Editing a nanobody against a DUF7848 domain-containing protein

The target is a DUF7848 domain-containing protein from Streptomycetaceae, and the sequence used may be just one domain of it. Its site combines a loop with a helical surface. The binder is a nanobody of 112 residues.

Target sequence: MMPDAANADAPVRSAARGRYRFREYHVTAVPDSLAVPTVAAVCVTGEESNCGATSGTLHTPDELTRWIAGHCAATGHELYEQTTRTLLRADPGAWQ

Starting nanobody: EVQLVESGGGLVQAGGSLRLSCVASGITVDDVPLAWYRQPPGNERDWVATINRDEINYADSVKGRFTVSRDNAKNTLYLQMNSLEPEDTATYYCWDEFNGIWGQGTLVTVSS

Computed backbone of the complex, before any changes:
Amino acid sequence: MMPDAANADAPVRSAARGRYRFREYHVTAVPDSLAVPTVAAVCVTGEESNCGATSGTLHTPDELTRWIAGHCAATGHELYEQTTRTLLRADPGAWQ
Amino acid sequence: EVQLVESGGGLVQAGGSLRLSCVASGITVDDVPLAWYRQPPGNERDWVATINRDEINYADSVKGRFTVSRDNAKNTLYLQMNSLEPEDTATYYCWDEFNGIWGQGTLVTVSS
């Protein structure tokens, strides 16, 4: 990697500037019949996020809601971070 | 009807070990997410560990000292507690996360 810091003596001719070929990508969710999304919650209640309880990997929003309600009823903890994992597919289109 | 019954609590010296059991009926212990919680005297319940199939998670305060396991033939969830400290004194509960059912609890007292 020889940076151009030492080459300041002549203007660079702009005609040689590379053209980037662009390719369209169509990004879509993989259908649930092929890959079911997952959800998880982490309790972040408390100073310095000291609870840390997790639901583990769940498959429906209803399961997530039940976990959060149960944990809150047991602990009084009210603040949660949700993570959702979804599989996506990129289908390359034509070059532009 | 889902029922969970904890047992195995008692008085133990600091540094000691104890194994708790949670016998389930109405569910199979490897089919639903289960958890251990504990309630120190005068305090809220604290999360200890969760097990869901092969996924096991522990609270930082017990990691390396406590181990969760199952015996499917006895339909029982276990909590092996090693290197016990007075701060581990609590009533320990098992929880069926899916059905929202708690056990009655078993008291663990760790003396210095």

Residues are numbered sequentially along each chain, not by an antibody scheme. All structures and effects here come from computation, not experiment.

The target's loop runs from G52 to H59, and its helical surface presents E63, R66, W67, G70, H71, A74 and T75. At the start, the binder's CDR2 (N52, E55, N57) and framework W47 lie along the loop. Its CDR3 (W95, E97, F98) and framework Y37, R45 and W102 meet the helical surface. Each variant is made from the best design so far, called the reference, and compared with it. Edits always refer to binder positions.

In silico, the affinity of the P33V/E55L/W95F variant falls far below that of the reference, the starting design. No reliable pose emerges, so only the old contacts can guide an explanation. Binder E55 hydrogen-bonds to the side chain and backbone of target T57, which a leucine side chain cannot do. Binder W95 rests on target W67 and G70, where phenylalanine offers a smaller ring, while binder P33 only grazes target L58. The edits cannot be judged separately.

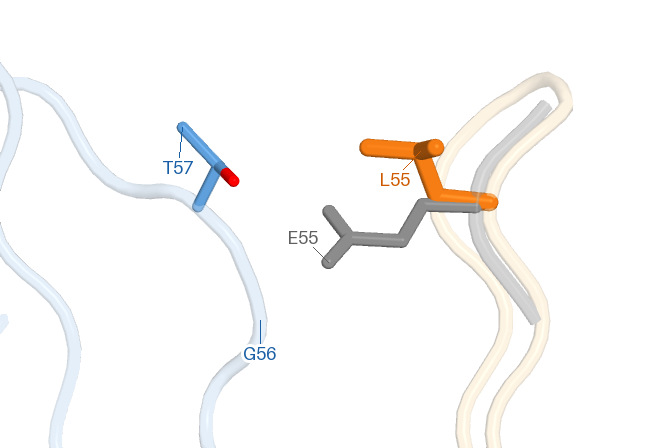
E55L beside target G56 and T57, with the variant laid onto the earlier pose, the old side chain gray, the new one orange and target residues blue. Here and below, any dashes link polar atoms that lie close in one sampled model; a bond that most other predictions lack is treated as absent in the text.

The likely effect of N52T/R53P/E97N/F98R is that binding gets stronger. In CDR3, binder N97 keeps the packing on target W67 and adds hydrogen bonds to the backbone of target E63 and W67. Its amide can donate to backbone carbonyls, which a charged glutamate cannot. Binder R98 keeps a main-chain hydrogen bond to target R66 but gives up the packing there. In CDR2, T52 trades a bond to the backbone of target T57 for packing on target G56, and position 53 stays out of contact. Binder E55 also loses its bond to that backbone, while binder P33 settles against target L58. All four edits carry forward into the new reference.

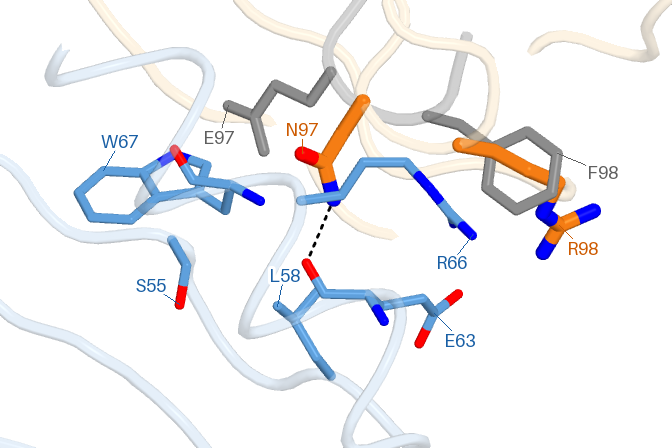
E97N and F98R with target S55, L58, E63, R66 and W67.

Carrying R98F, the modelled complex appears less stable than the reference. Yet the restored phenylalanine packs on target E63, R66 and W67 and keeps the main-chain bond to R66, so the contacts do not explain the decline. Arginine may benefit from its positive charge near the acidic target E63, although no salt bridge is seen. R98 stays.

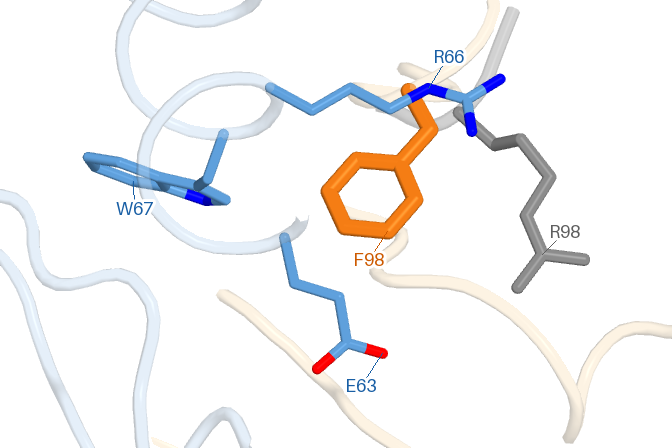
R98F with target E63, R66 and W67, the old binder laid onto the new pose.

Taken alone, the T52H variant is predicted to bind the target much less tightly than the reference. Binder T52 sits against target G56, and with histidine there the complex has no dependable pose. Glycine lets a neighbor come right up to the main chain, so a plausible reading is that the imidazole ring is too bulky for this close approach.

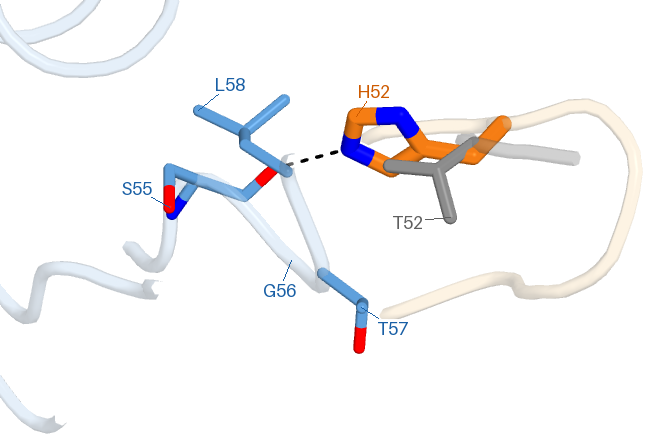
T52H beside target S55, G56, T57 and L58.

The computed verdict on T28D/T52N/N97E/R98Y is greatly reduced binding. Binder position 28, in CDR1, is out of contact before and after. Binder N52 bonds to the backbone of target S55 instead of packing on target G56. Binder E97 forms a hydrogen bond to target W67 but loses the backbone bonds of N97, and binder Y98 packs on target R66 without the main-chain bond. Binder W95 also comes away from target W67. A looser hold on the helix may be the cost, along with added negative charge near target E63.

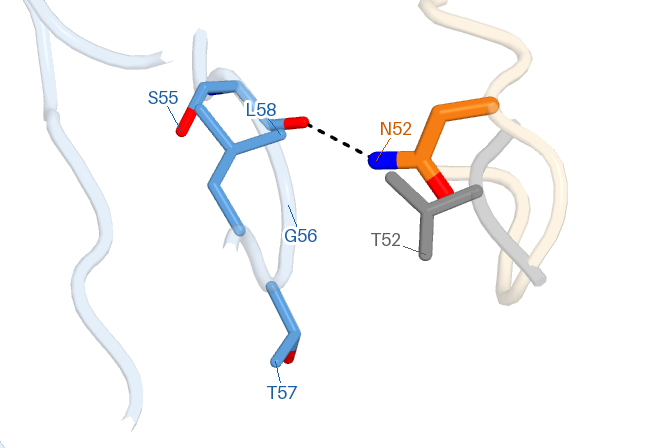
T52N beside target S55, G56, T57 and L58.

In silico, the affinity of the D54Y/W95Y/N97W variant drops steeply from the reference. No trustworthy pose is found. Binder D54 only brushes target T57 and H59, but binder W95 and N97 both lie against target W67. Tryptophan at 97 probably crowds that spot and cannot reproduce the amide's backbone bonds, while tyrosine at 95 changes the ring covering target G70. Any of the three edits could be responsible.

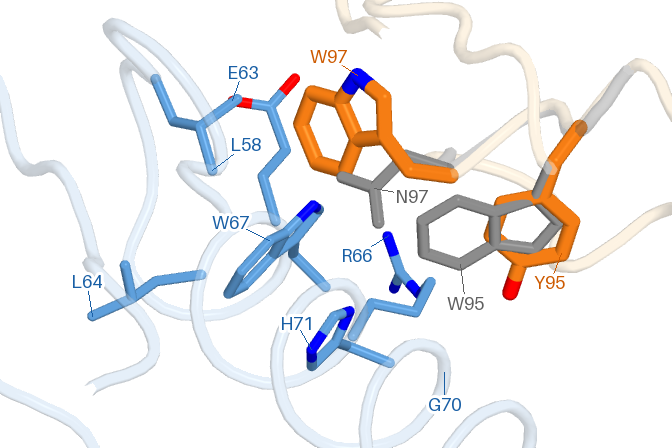
N97W and W95Y with target L58, E63, R66, W67, G70 and H71, the variant laid onto the earlier pose.

The likely effect of D54H is that binding gets weaker. The binder's new histidine packs on target H59, where the aspartate made only glancing contact, so the visible contacts give no reason for the loss. A carboxylate may simply be the better polar partner for the target's imidazole. The reference keeps D54.

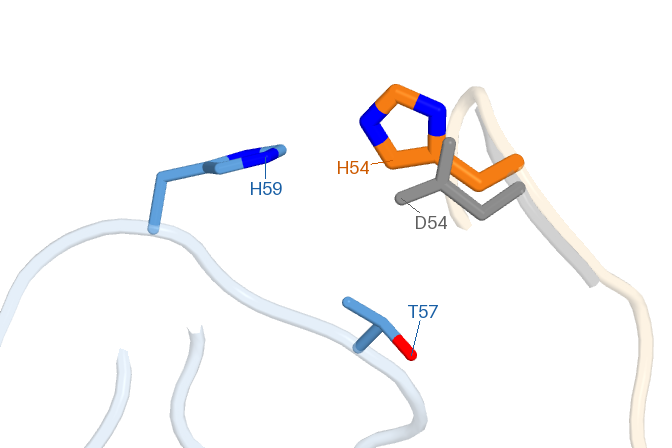
D54H beside target T57 and H59.

Carrying E55D, the modelled complex appears more stable than the reference. Binder E55 packs on target G56 and hydrogen-bonds to the side chain of target T57. Aspartate keeps these contacts, packs on T57 as well and bonds to its backbone. With the same charge on a side chain one methylene shorter, it seems to place the carboxylate at a better distance from the loop, with less flexibility to give up. D55 joins the reference.

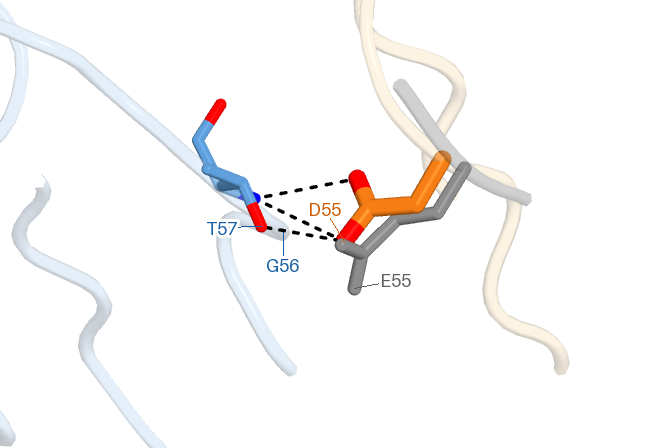
E55D beside target G56 and T57.

Taken as a whole, the T50V/T52K/N57I variant is expected to bind far less tightly than the reference. It yields no credible pose, and all three edits face the target loop. Binder T50 hydrogen-bonds to the backbone of target T54 and packs on target S55, and valine copies its shape without the hydroxyl. Lysine puts a long, charged chain where binder T52 meets target G56, and isoleucine replaces the polar binder N57 against target T54. Together they probably spoil the fit to a loop made of small, mostly polar residues.

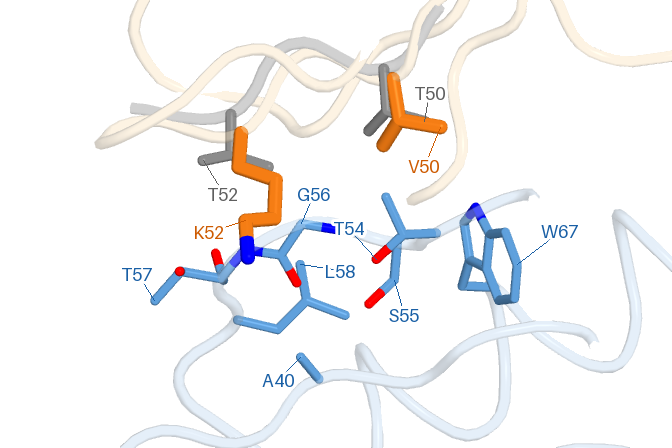
T50V and T52K with target T54, S55, G56, T57, L58 and W67, the variant laid onto the earlier pose.

The computed verdict on D55A is sharply reduced binding. Binder A55 scarcely reaches target T57, so the hydrogen bonds to that residue and the packing on target G56 and T57 are gone. Binder T52 picks up some contact with target T57, apparently too little to compensate. As a single edit, this points to the D55 side chain as an anchor on the loop.

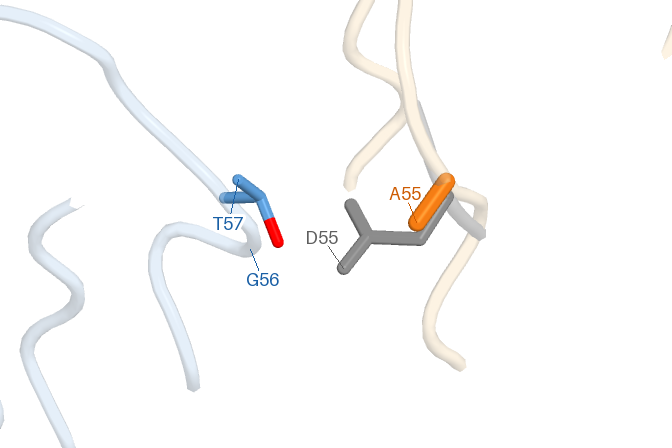
D55A beside target G56 and T57.

In silico, the affinity of the T52N/D55E/N97E/R98F variant declines greatly relative to the reference. These edits restore the starting sequence except for binder P53. Binder N52 bonds to the backbone of target S55 and T57, and binder E55 keeps its hydrogen bonds to target T57 but no longer packs on it. Binder D54 loses its hydrogen bond to target H59. At the helix, binder E97 and F98 still pack but lose the bonds to target W67 and R66. The result agrees with the single edits at 55 and 98, and suggests that P53 alone does not account for the earlier gain.

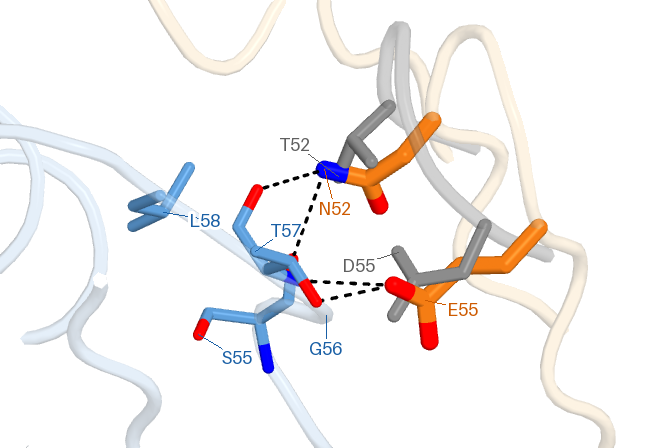
D55E and T52N with target S55, G56, T57 and L58.

The likely effect of D30E/V32I/P33V is that binding gets stronger. Of these CDR1 positions, only 33 touches the target, and valine packs on target L58 as proline did, a natural nonpolar pairing. Elsewhere, binder N97 gains packing on target R66, while binder Y37 and W47 stop packing on target H71 and G52, respectively. These shifts do not clearly explain the gain, which may come from a change in the shape of CDR1. All three edits enter the reference. P33V was also part of the first variant, which shows how little a combined result says about one edit.

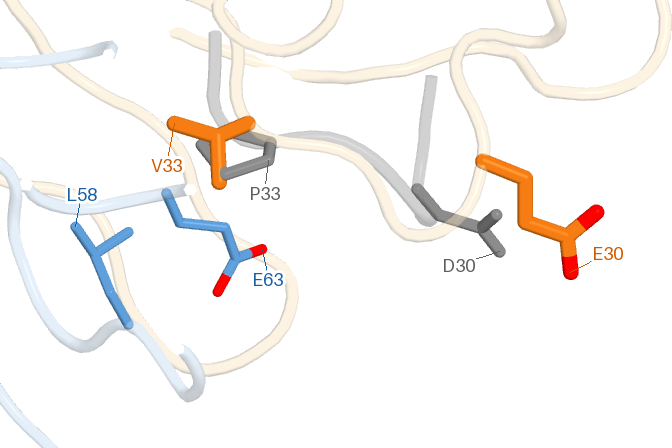
P33V and D30E with target L58 and E63.

Carrying V33D/D55E/N99D, the complex is predicted to be far less stable than the reference. It has no well-defined pose. Aspartate at binder position 33 would put a charge against the nonpolar target L58, and glutamate at 55 returns to the longer side chain that fared less well at target T57. Binder N99 has no lasting contact, though replacing it adds further negative charge. The share of each edit is unknown.

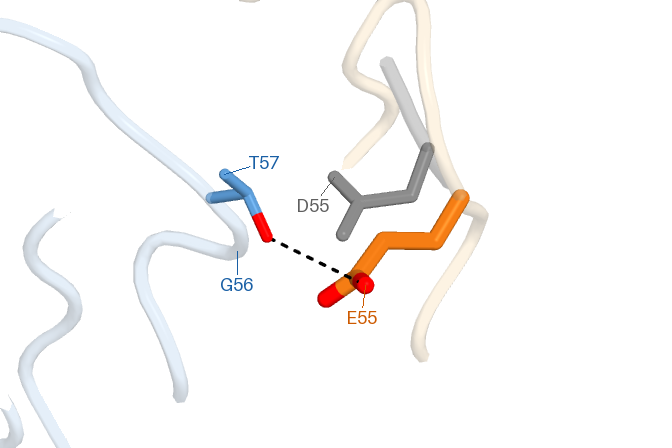
D55E beside target G56 and T57.

Taken alone, the R98W variant may well bind the target less tightly than the reference, by prediction. Binder W98 packs on target E63 and R66 and keeps the main-chain bond to R66. However, binder V33 leaves target L58, binder W95 leaves target W67, and binder T52 loses a bond it makes in the reference to the backbone of target T57. Some framework packing returns. As with phenylalanine, extra aromatic contact at 98 does not seem to repay the loss of arginine.

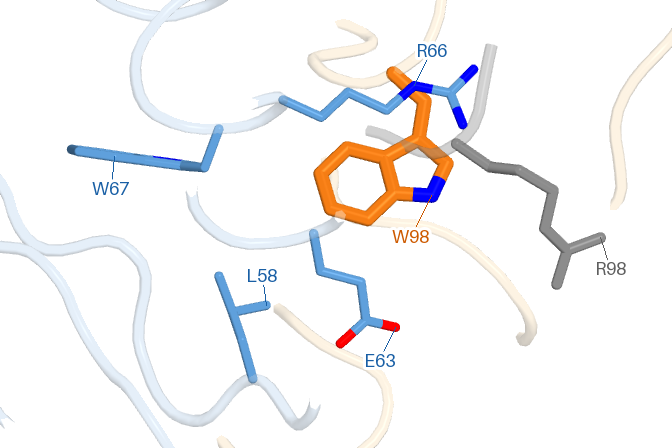
R98W with target L58, E63, R66 and W67.

The computed verdict on V33L/T50P/N97R is much reduced binding. No convincing pose is obtained. Proline removes the hydroxyl of binder T50 near the backbone of target T54 and may distort the binder's strand. Arginine at 97 puts a long cation beside target R66, where a compact amide bonded to the helix backbone. Leucine at 33 stays nonpolar next to target L58, but its own effect is hidden by the others.

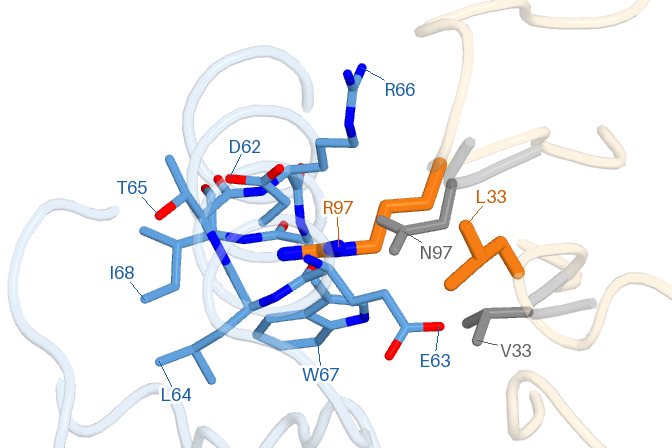
N97R and V33L with target D62 through I68, the variant laid onto the earlier pose.

In silico, the affinity of the T50Y variant is far lower than that of the reference. The binder's tyrosine reaches target W67 but gives up the threonine's bond to the backbone of target T54 and its packing on target S55. Binder W47 loses target T54, and binder T52 loses its bond to target T57. The large ring probably pushes the loop away from its neighbors on the binder.

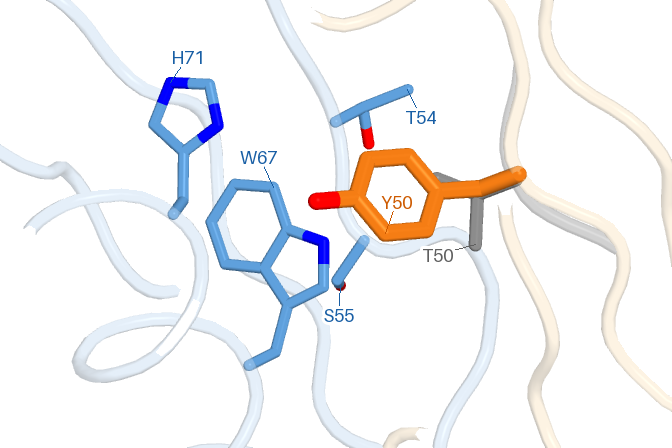
T50Y with target T54, S55, W67 and H71.

The likely effect of T50Q/D55L/N97L is that binding gets much weaker. Binder Q50 hydrogen-bonds to the backbone of target T54 and S55 and also to target W67. Binder L97 packs on target L58, R66 and W67 but makes no bonds to the helix backbone. Binder L55 loses contact with the target, and binder T52 and V33 come away from the loop. Losing the aspartate could be enough, given D55A, though this variant does not isolate it.

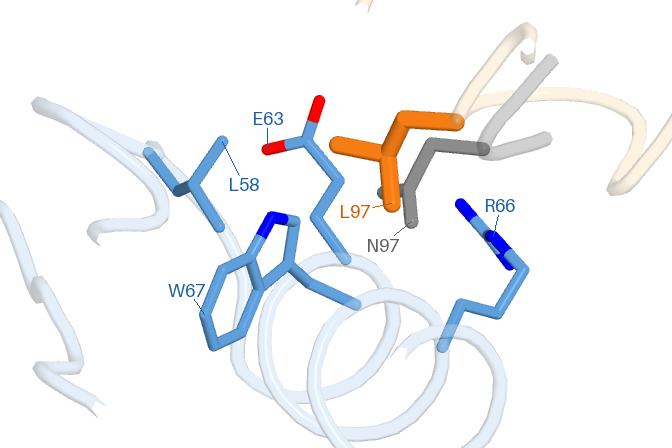
N97L with target L58, E63, R66 and W67.

The best design overall is the reference reached with D30E/V32I/P33V, which also carries N52T/R53P/E55D/E97N/F98R. It is predicted to bind far better than the start, with moderate confidence in the modelled interface.

Final nanobody: EVQLVESGGGLVQAGGSLRLSCVASGITVEDIVLAWYRQPPGNERDWVATITPDDINYADSVKGRFTVSRDNAKNTLYLQMNSLEPEDTATYYCWDNRNGIWGQGTLVTVSS

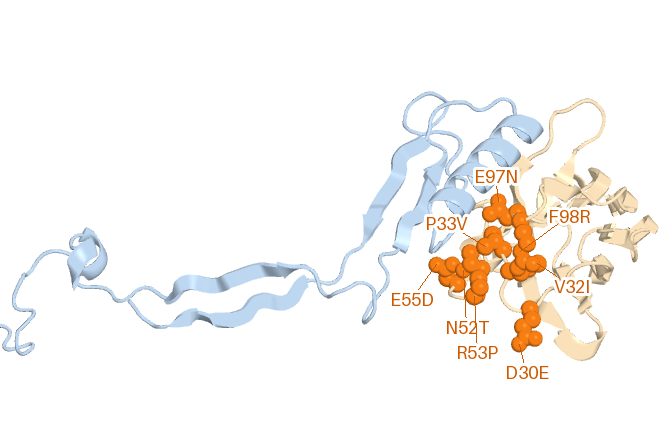
The whole final complex, with the target pale blue, the binder pale orange and side chains that differ from the start as orange spheres.

Along the target's loop, the predictions favor short polar side chains that can hydrogen-bond at close range. The clearest case is aspartate at binder position 55, against target G56 and T57, where glutamate does less well and alanine much worse. Threonines at binder positions 50 and 52 follow the backbone from target T54 to T57, and binder D54 pairs with target H59. A small nonpolar residue at binder position 33 covers target L58.

At the helix, the predictions favor asparagine at binder position 97, bonding to the backbone of target E63 and W67, and arginine at 98, though N97 was only ever changed alongside other positions. Binder W95 covers target W67 and G70. Framework Y37, R45 and W102 gather at target A74, and W47 rests on the loop, but these four were never varied. The changes to avoid are rings at binder positions 50 and 52, loss of the carboxylate at 54 or 55, and phenylalanine or tryptophan at 98, even where they add packing.